# Substitutions in a minibinder for a Nocardia DUF4254 protein

The target is a DUF4254 domain-containing protein from an unclassified Nocardia.

Target sequence: MISLYEYFAATDDATAAAAIQCAAASLGLPAIGMVTSINPALHMAKLESLLRRVDYDRVLDDPRWCAPLISITPGNGPRVVTITESLRDCLAVADSSSLAEAVTLWTHTRWQDAGKFAGREARLADFLDELAGLAREAASSTQQLYCWMSM

Starting binder: SRNFTKSEKKKILSHYKKVKDKDLRKTLIKILKKSKNAKELLDQLYEVLFTINKNIDKAAIKVKKNPTEKNKKEKKRVLKQMATVLEYIEML

Here is the predicted structure of the unmutated complex.
């Protein structure tokens, strides 16, 4: 019972909704390999707040913040949520120093136990590099970003 | 799965007490007090998440059908609940 997340790009919500029942990569959509512990509600909002220098709570007012697409089995099946256009756009132009700052923010807000930091910063840095690449591709191809969630 | 120490429970409790959503805060404190170890707490957090996900679906339907500010605020509220519970699942 582990939450899994797949971040991917699609031209529109209808296309992205096909990923609810079938992995985005198997549909041929640009996707990052599945991750644990990087959820689209909290972590994407914190990332956007950092990159855009806006209050976290204002990010949550965006109608695309973690907005669920059609769910065939509500409450007990996988879902796809949207990612804001403003996050896609700021990721597409983010530099390495901004992404490194985001890794630091994520590790400090999640950990009070120094022994749990080993290896996680590198994994988060790799994920952010992949996410920025996905965002660049999406922005250049007029695509939106989404996240598939196992629960 | 080994049982929580008193120190571990106190640390987790301090996080749950900071939750601004009154109903979620009460639920989180209740399940923490009932749980002997991380596995039991995690199982309870997933049950809470399951309920929250059902409420998210209901709130999304209400906004689609009737996009009032009240319904939009409720959708935001339950999505924030999901974000909080996911964070605490990840901390374990």
């Amino acid at each position: 019972m582990i939450s899994l997340y797949e971040y991917f790009a699609a031209t529109d919500d209808a296309t992205a909704a096909a990923a609810i029942q079938c992995a985005a990569a198997s549909l041929g959509l640009p996707a990052i390999g599945m991750v644990t512990s990087i959820n689209p509600a909290l972590h994407m909002a914190k990332l956007e707040s950092l990159l855009r220098r806006v209050d976290y709570d204002r990010v949550l007012d965006d109608p695309r913040w973690c907005a669920p697409l059609i769910s065939i089995t509500p409450g007990n099946g996988p879902r796809v949520v949207t990612i804001t256009e403003s996050l896609r756009d700021c990721l597409a132009v983010a530099d390495s120093s901004s992404l490194a700052e985001a890794v630091t923010l994520w590790t400090h807000t999640r950990w009070q136990d120094a022994g749990k930091f080993a290896g996680r910063e590198a994994r988060l840095a790799d994920f952010l590099d992949e996410l920025a690449g996905l965002a660049r591709e999406a922005a250049s191809s007029t695509q939106q970003l989404y996240c598939w969630m196992s629960m | 799965s080994r049982n929580f120490t008193k120190s571990e429970k106190k640390k987790i409790l301090s996080h749950y007490k900071k939750v601004k959503d009154k109903d979620l805060r009460k639920t989180l404190i209740k399940i923490l007090k009932k749980s002997k170890n991380a596995k039991e707490l995690l199982d309870q957090l997933y049950e809470v998440l399951f309920t929250i996900n059902k409420n998210i679906d209901k709130a999304a339907i209400k906004v689609k059908k009737n996009p009032t500010e009240k319904n939009k605020k409720e959708k935001k509220r339950v999505l924030k609940q999901m974000a909080t519970v996911l964070e605490y699942i990840e901390m374990l």

Every structure and binding outcome here is a computer prediction, and none has been measured in the lab.

## K76Y/K80E

If the binder takes on K76Y/K80E, the complex is predicted to be less stable than with the starting design, our first reference. Both lysines sit in the binder's helix 4 and rest against the target's Leu60, and Lys76 also forms a salt bridge with the target's Asp61. Tyr76 only grazes the target's Leu60 and Trp65, Glu80 finds no lasting partner, and the binder settles into a different position.

Lysine offers a greasy stem and a positive tip, a good match for a leucine beside an aspartate. Giving up that match probably contributes to the loss.

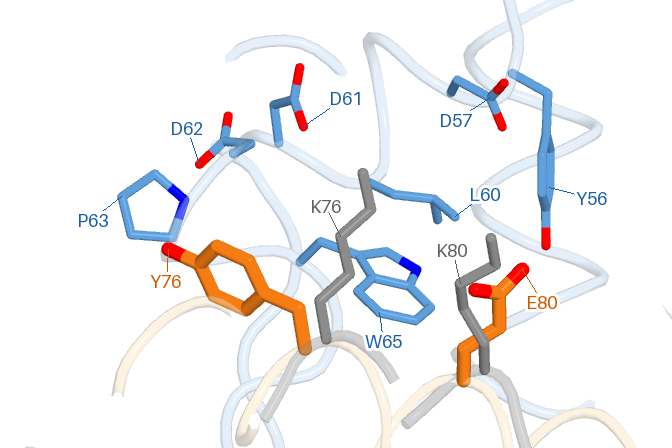
K76Y/K80E near the target's Leu60, Asp61 and Trp65, with old side chains in gray, new ones in orange and target residues in blue. Throughout, dashed lines are the polar contacts of just the one model drawn; only those that persist from model to model count as bonds in the text.

## E87F/E90I

E87F/E90I makes the binder far less sticky toward the target in the model. In the reference, both glutamates project from helix 4. Glu87 leans on the target's Leu42, while Glu90 touches the target's Ser37, hydrogen bonds to Asn39 and pairs with Arg110.

The candidate has no reliable predicted placement, so its new contacts are unknown. Hydrophobic side chains may be a poor fit for this largely polar patch.

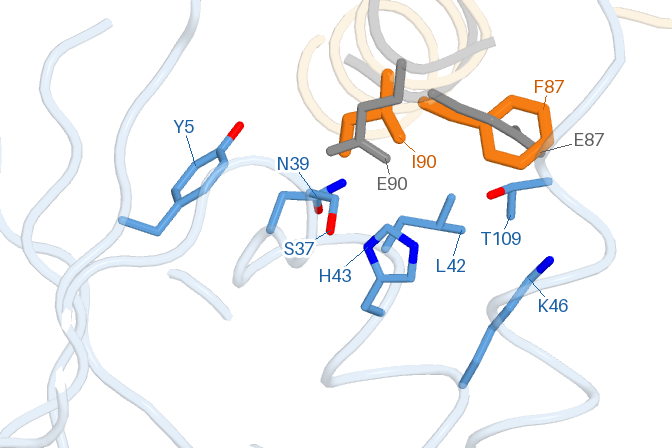
E87F/E90I with the target's Ser37, Asn39, Leu42 and Lys46.

## F50M/A83N

F50M/A83N leaves a much weaker predicted binder. In helix 3, Met50 lies against the target's Gly75 and Asn76 just as Phe50 does. In helix 4, Ala83 nestles against the target's Ala41 and Leu42, whereas Asn83 retains only Leu42. The binder's Lys80 and Glu87 also lose their packing.

A polar amide is plausibly unwelcome on that hydrophobic surface, although the simultaneous loss of the aromatic ring at 50 could matter too.

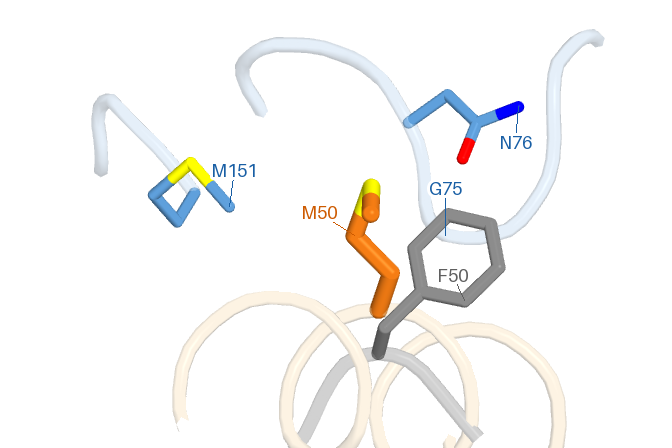
F50M beside the target's Gly75, Asn76 and Met151.

## Y46F/L86I

Computed binding strength for Y46F/L86I is lower than for the reference. Tyr46, in helix 3, rests on the target's Met1 and hydrogen bonds to the backbone of Met1 and Ser3. Phe46 keeps the packing but, lacking the hydroxyl, loses those bonds and makes a backbone hydrogen bond with the target's Asn76.

In helix 4, Leu86 touches the target's Asn39, while Ile86 merely brushes Tyr5, Met149 and Met151. The binder's Glu90 loses its salt bridge as well. Even conservative substitutions can apparently loosen several contacts.

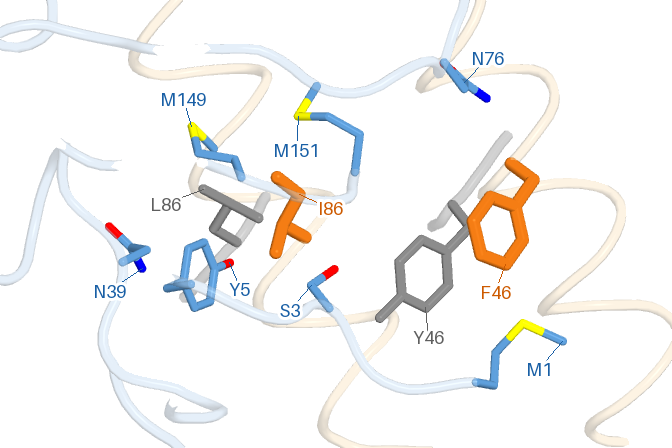
Y46F/L86I with the target's Met1, Ser3, Tyr5, Asn39 and Asn76.

## L86N/E90D

L86N/E90D is expected to hurt binding. Asn86 gives up the leucine's contact with the target's Asn39 and only skims Tyr5 and Met149. Asp90 keeps the glutamate's charge but is a carbon shorter, and it touches the target's Ser37 without reaching Asn39 or Arg110. Neither position now engages Asn39, which may explain the decline.

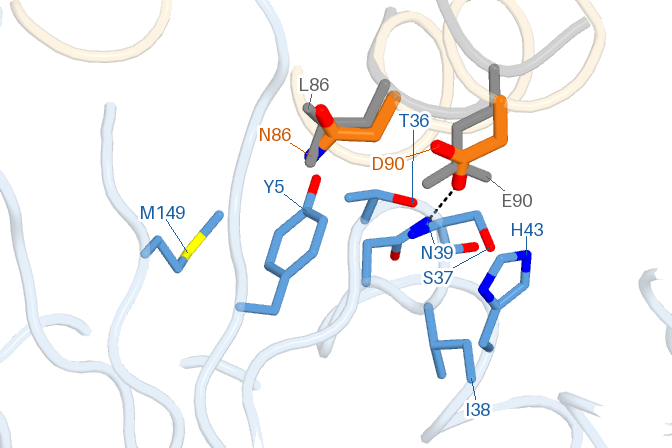
L86N/E90D around the target's Tyr5, Ser37, Asn39 and Met149.

## A83W/E87D

With A83W/E87D, modelled binding drops. Trp83 spreads far beyond the alanine's small footprint, covering the target's Tyr5, Asn39, Pro40, Ala41, Cys66 and Met149 but leaving Leu42. Asp87 also abandons Leu42, for the target's Gln112.

The binder moves on the surface, and its Lys80 comes away from the target's Leu60. The large ring may win its contacts by displacing helix 4, so a broader footprint need not mean a better fit.

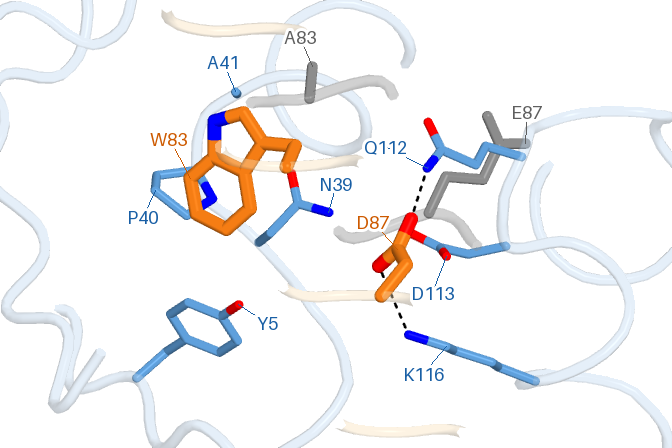
A83W/E87D with the target's Tyr5, Asn39, Pro40, Ala41 and Gln112.

## D57I/K76N

A binder carrying D57I/K76N should, by prediction, form a far less stable complex. In the reference, Asp57 in helix 3 forms a salt bridge with Arg79 on a target strand, and Lys76 forms another with the target's Asp61. Isoleucine and asparagine are uncharged and can make neither.

The model cannot place this candidate with any certainty. A reasonable inference is that these charge pairs help to orient the two helices.

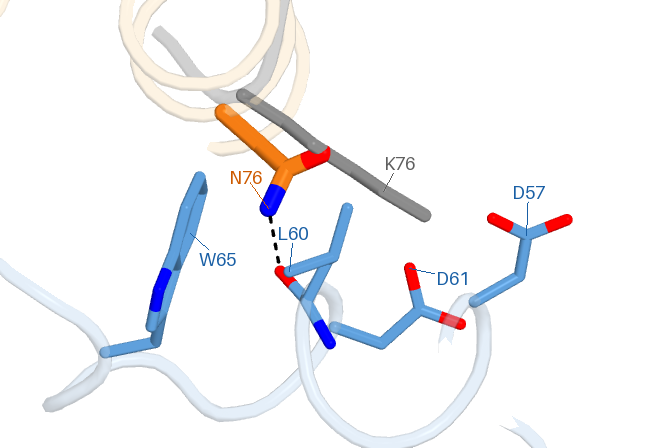
K76N near the target's Asp57, Leu60, Asp61 and Trp65.

## Y46S/M82W

Y46S/M82W lowers the binder's predicted grip on the target. Ser46 is too short to replace the tyrosine's packing and hydrogen bonds, making only glancing contact with the target's Met1 and Asn76. In helix 4, Trp82 keeps the methionine's contact with the target's Met149 and adds Ala41 and Cys66.

The binder's Glu87 takes over the salt bridge to the target's Arg110 from Glu90. Whether the tryptophan is useful in itself cannot be separated from the loss of the tyrosine.

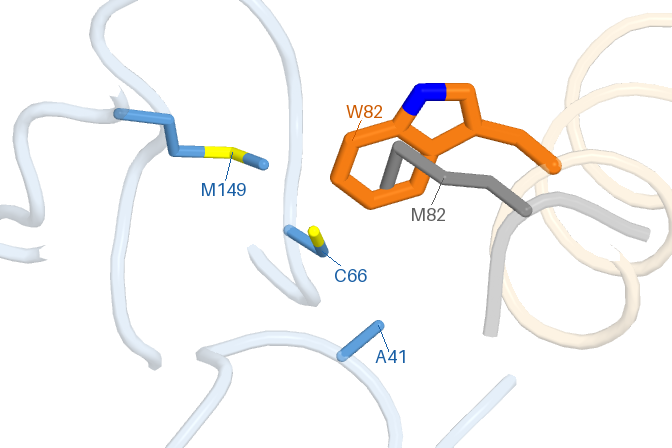
M82W against the target's Ala41, Cys66 and Met149.

## A60E/K76S

A60E/K76S yields what is computed to be a much weaker binder. In helix 3, Glu60 rests against the target's Pro68, which Ala60 hardly reaches. Ser76, however, loses the salt bridge to the target's Asp61 and only grazes Leu60 and Trp65. This again suggests that position 76 needs lysine's reach and charge, though the new acid at 60 may carry its own cost.

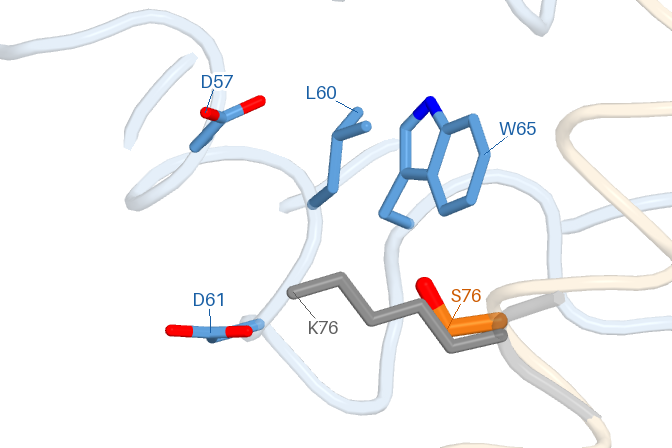
K76S with the target's Leu60, Asp61 and Trp65.

## K76Y/L86Y

Predicted affinity for K76Y/L86Y is far below that of the reference. Tyr76 trades the lysine's contacts with the target's Leu60 and Asp61 for Pro63. Tyr86 lies against the target's Met149 instead of Asn39, and the binder's Glu90 slips off the target's Ser37. Both rings find something to touch, but those surfaces appear to be poor replacements for the original partners.

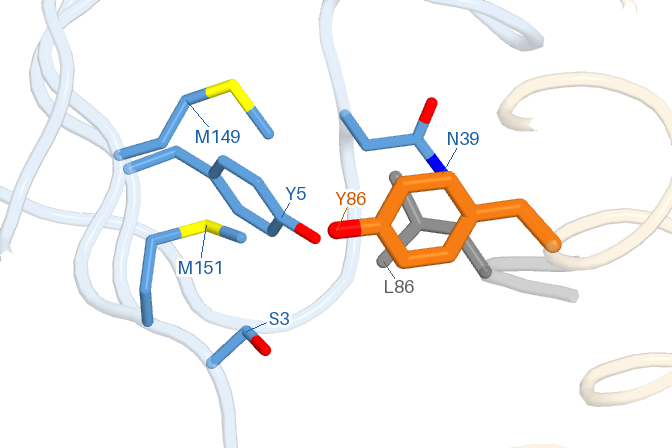
L86Y among the target's Tyr5, Asn39, Met149 and Met151.

## N53W/E90Q

N53W/E90Q seems to hurt binding, according to the model. Asn53, in helix 3, sits against the target's Arg79 and shares a backbone hydrogen bond with it. Trp53 keeps the packing and extends to the target's Met149 and Met151, but the bond disappears.

Neutral Gln90 exchanges the glutamate's links to the target's Asn39 and Arg110 for backbone hydrogen bonds involving Ser37 and Gln112. Added bulk may be no substitute for the bond to Arg79, but either substitution could be responsible.

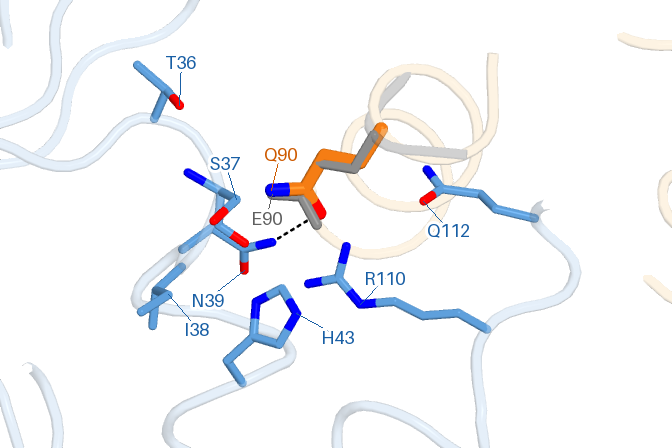
E90Q near the target's Ser37, Asn39, Arg110 and Gln112.

## L86V/E90S

With L86V/E90S, modelled binding rises, and this candidate becomes the reference. Val86 keeps the contact with the target's Asn39 and adds Leu42. Ser90 surrenders the glutamate's hydrogen bond and salt bridge, just brushing the target's Thr109 and Arg110.

The binder repositions. Its Glu87 gains a salt bridge with the target's Lys46, and its Ala60 and Ile61 meet the target's Pro68 and Pro74, while its Tyr46 loses the hydrogen bond to the target's Met1. The smaller pair may let helix 4 seat more comfortably. Glu90's bonds are thus dispensable in this combination, so their loss alone is unlikely to explain the earlier declines.

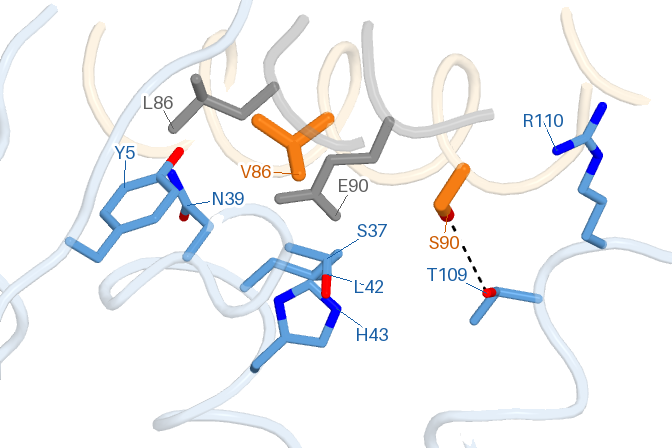
L86V/E90S with the target's Asn39, Leu42, Thr109 and Arg110.

## K75L/L92F

Adding K75L/L92F is predicted to stabilize the complex further, so both substitutions join L86V/E90S in the reference. In helix 4, Lys75 scarcely reaches the target's Ala67 and Pro68, whereas Leu75 sits against Pro68. At the binder's C-terminus, Leu92 has a backbone hydrogen bond with the target's Arg110, and Phe92 replaces it with packing against Trp111.

Both substitutions set a hydrophobic side chain against a ring in a target loop, a likely source of the gain. Meanwhile, the binder's Lys76 swaps its salt bridge for hydrogen bonds to the backbone of the target's Leu60 and Asp62, and lies along Trp65. Its value therefore seems to extend beyond pairing with Asp61.

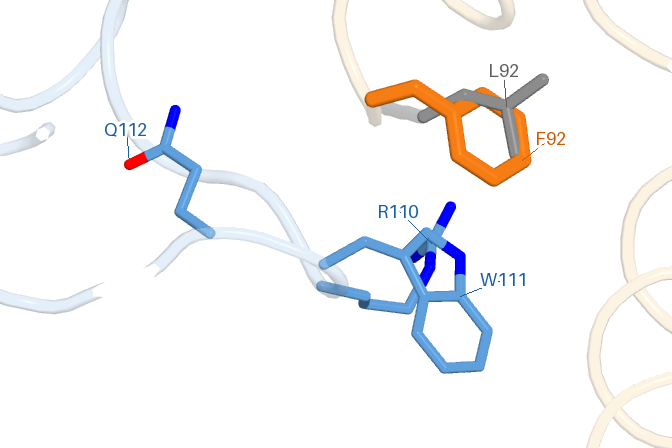
L92F beside the target's Arg110, Trp111 and Gln112.

## M82E/A83I

M82E/A83I makes the binder far less sticky in the prediction. Glu82 leaves the methionine's partner, the target's Met149, to hydrogen bond with Asn39. Ile83 keeps the target's Ala41 and Leu42 and also reaches Leu60 and Trp65. The binder's Lys76 returns to its salt bridge, losing its backbone bonds and its contact with the target's Trp65.

A charge may be costly in these hydrophobic surroundings, and the larger residue at 83 may disturb the seating of the helix.

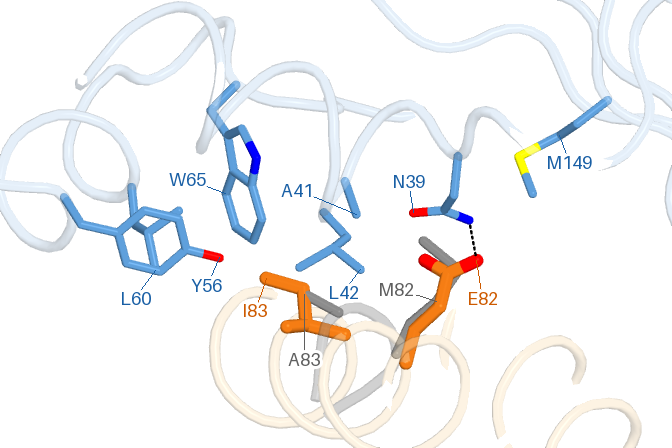
M82E/A83I with the target's Asn39, Ala41, Leu42, Leu60, Trp65 and Met149.

## N53S/E87R

N53S/E87R leaves the binder much weaker by computation. In the reference, Asn53 hydrogen bonds to the target's Arg79, including through backbone, while Glu87 touches the target's Leu42 and pairs with Lys46.

No trustworthy arrangement emerges for this candidate. Serine may be too short to stand in for asparagine, and arginine would bring a positive charge toward the target's lysine.

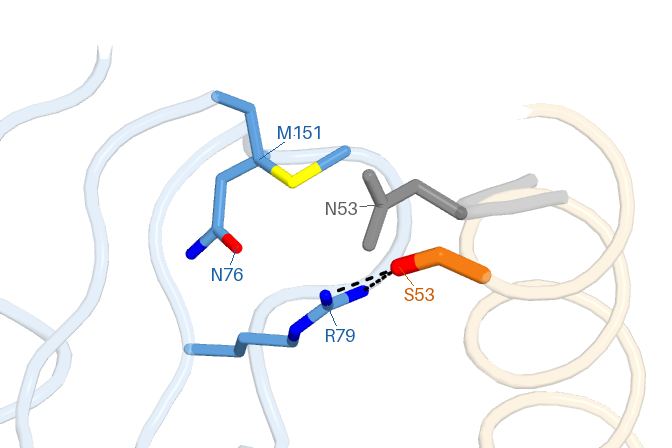
N53S near the target's Asn76, Arg79 and Met151.

## The final design

The best design carries K75L/L86V/E90S/L92F. It is predicted to bind far better than the starting binder, with a confidently modelled interface.

Final binder: SRNFTKSEKKKILSHYKKVKDKDLRKTLIKILKKSKNAKELLDQLYEVLFTINKNIDKAAIKVKKNPTEKNKKELKRVLKQMATVVEYISMF

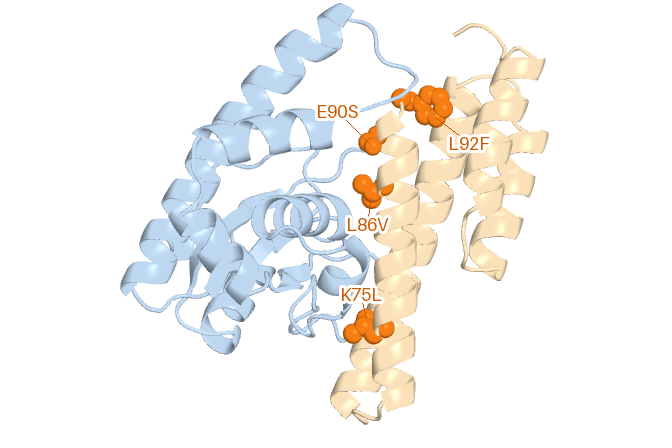
The whole final complex, with the target in pale blue, the binder in pale orange and side chains that differ from the start as orange spheres.

## What this target wants from a binder

The predictions favor an interface carried mainly by binder helices 3 and 4. Substitutions always came in pairs, so preferences at single positions are inferences.

On helix 3, they favor polar partners for the target's Arg79, namely Asn53 and the acidic Asp57, with Phe50 resting against the target's Asn76. On helix 4, they favor the long, positive Lys76 and Lys80 by the target's Leu60 and Trp65, and the acidic Glu87 by its Leu42 and Lys46.

Nonpolar contacts complete the fit: binder Leu75 on target Pro68, Leu79 on Trp65 and Cys66, Met82 on Met149, and Phe92 on Trp111. Small side chains do best around the target's Asn39, Ala41 and Leu42, where the binder has Ala83 and Val86, followed by Ser90 a turn further on.

The predictions disfavor replacing the binder's Lys76 or Glu87, removing the polar partners of the target's Arg79, placing a charge at binder position 82, and putting bulky or polar residues at 83 or 86, even when a larger side chain touches more of the target.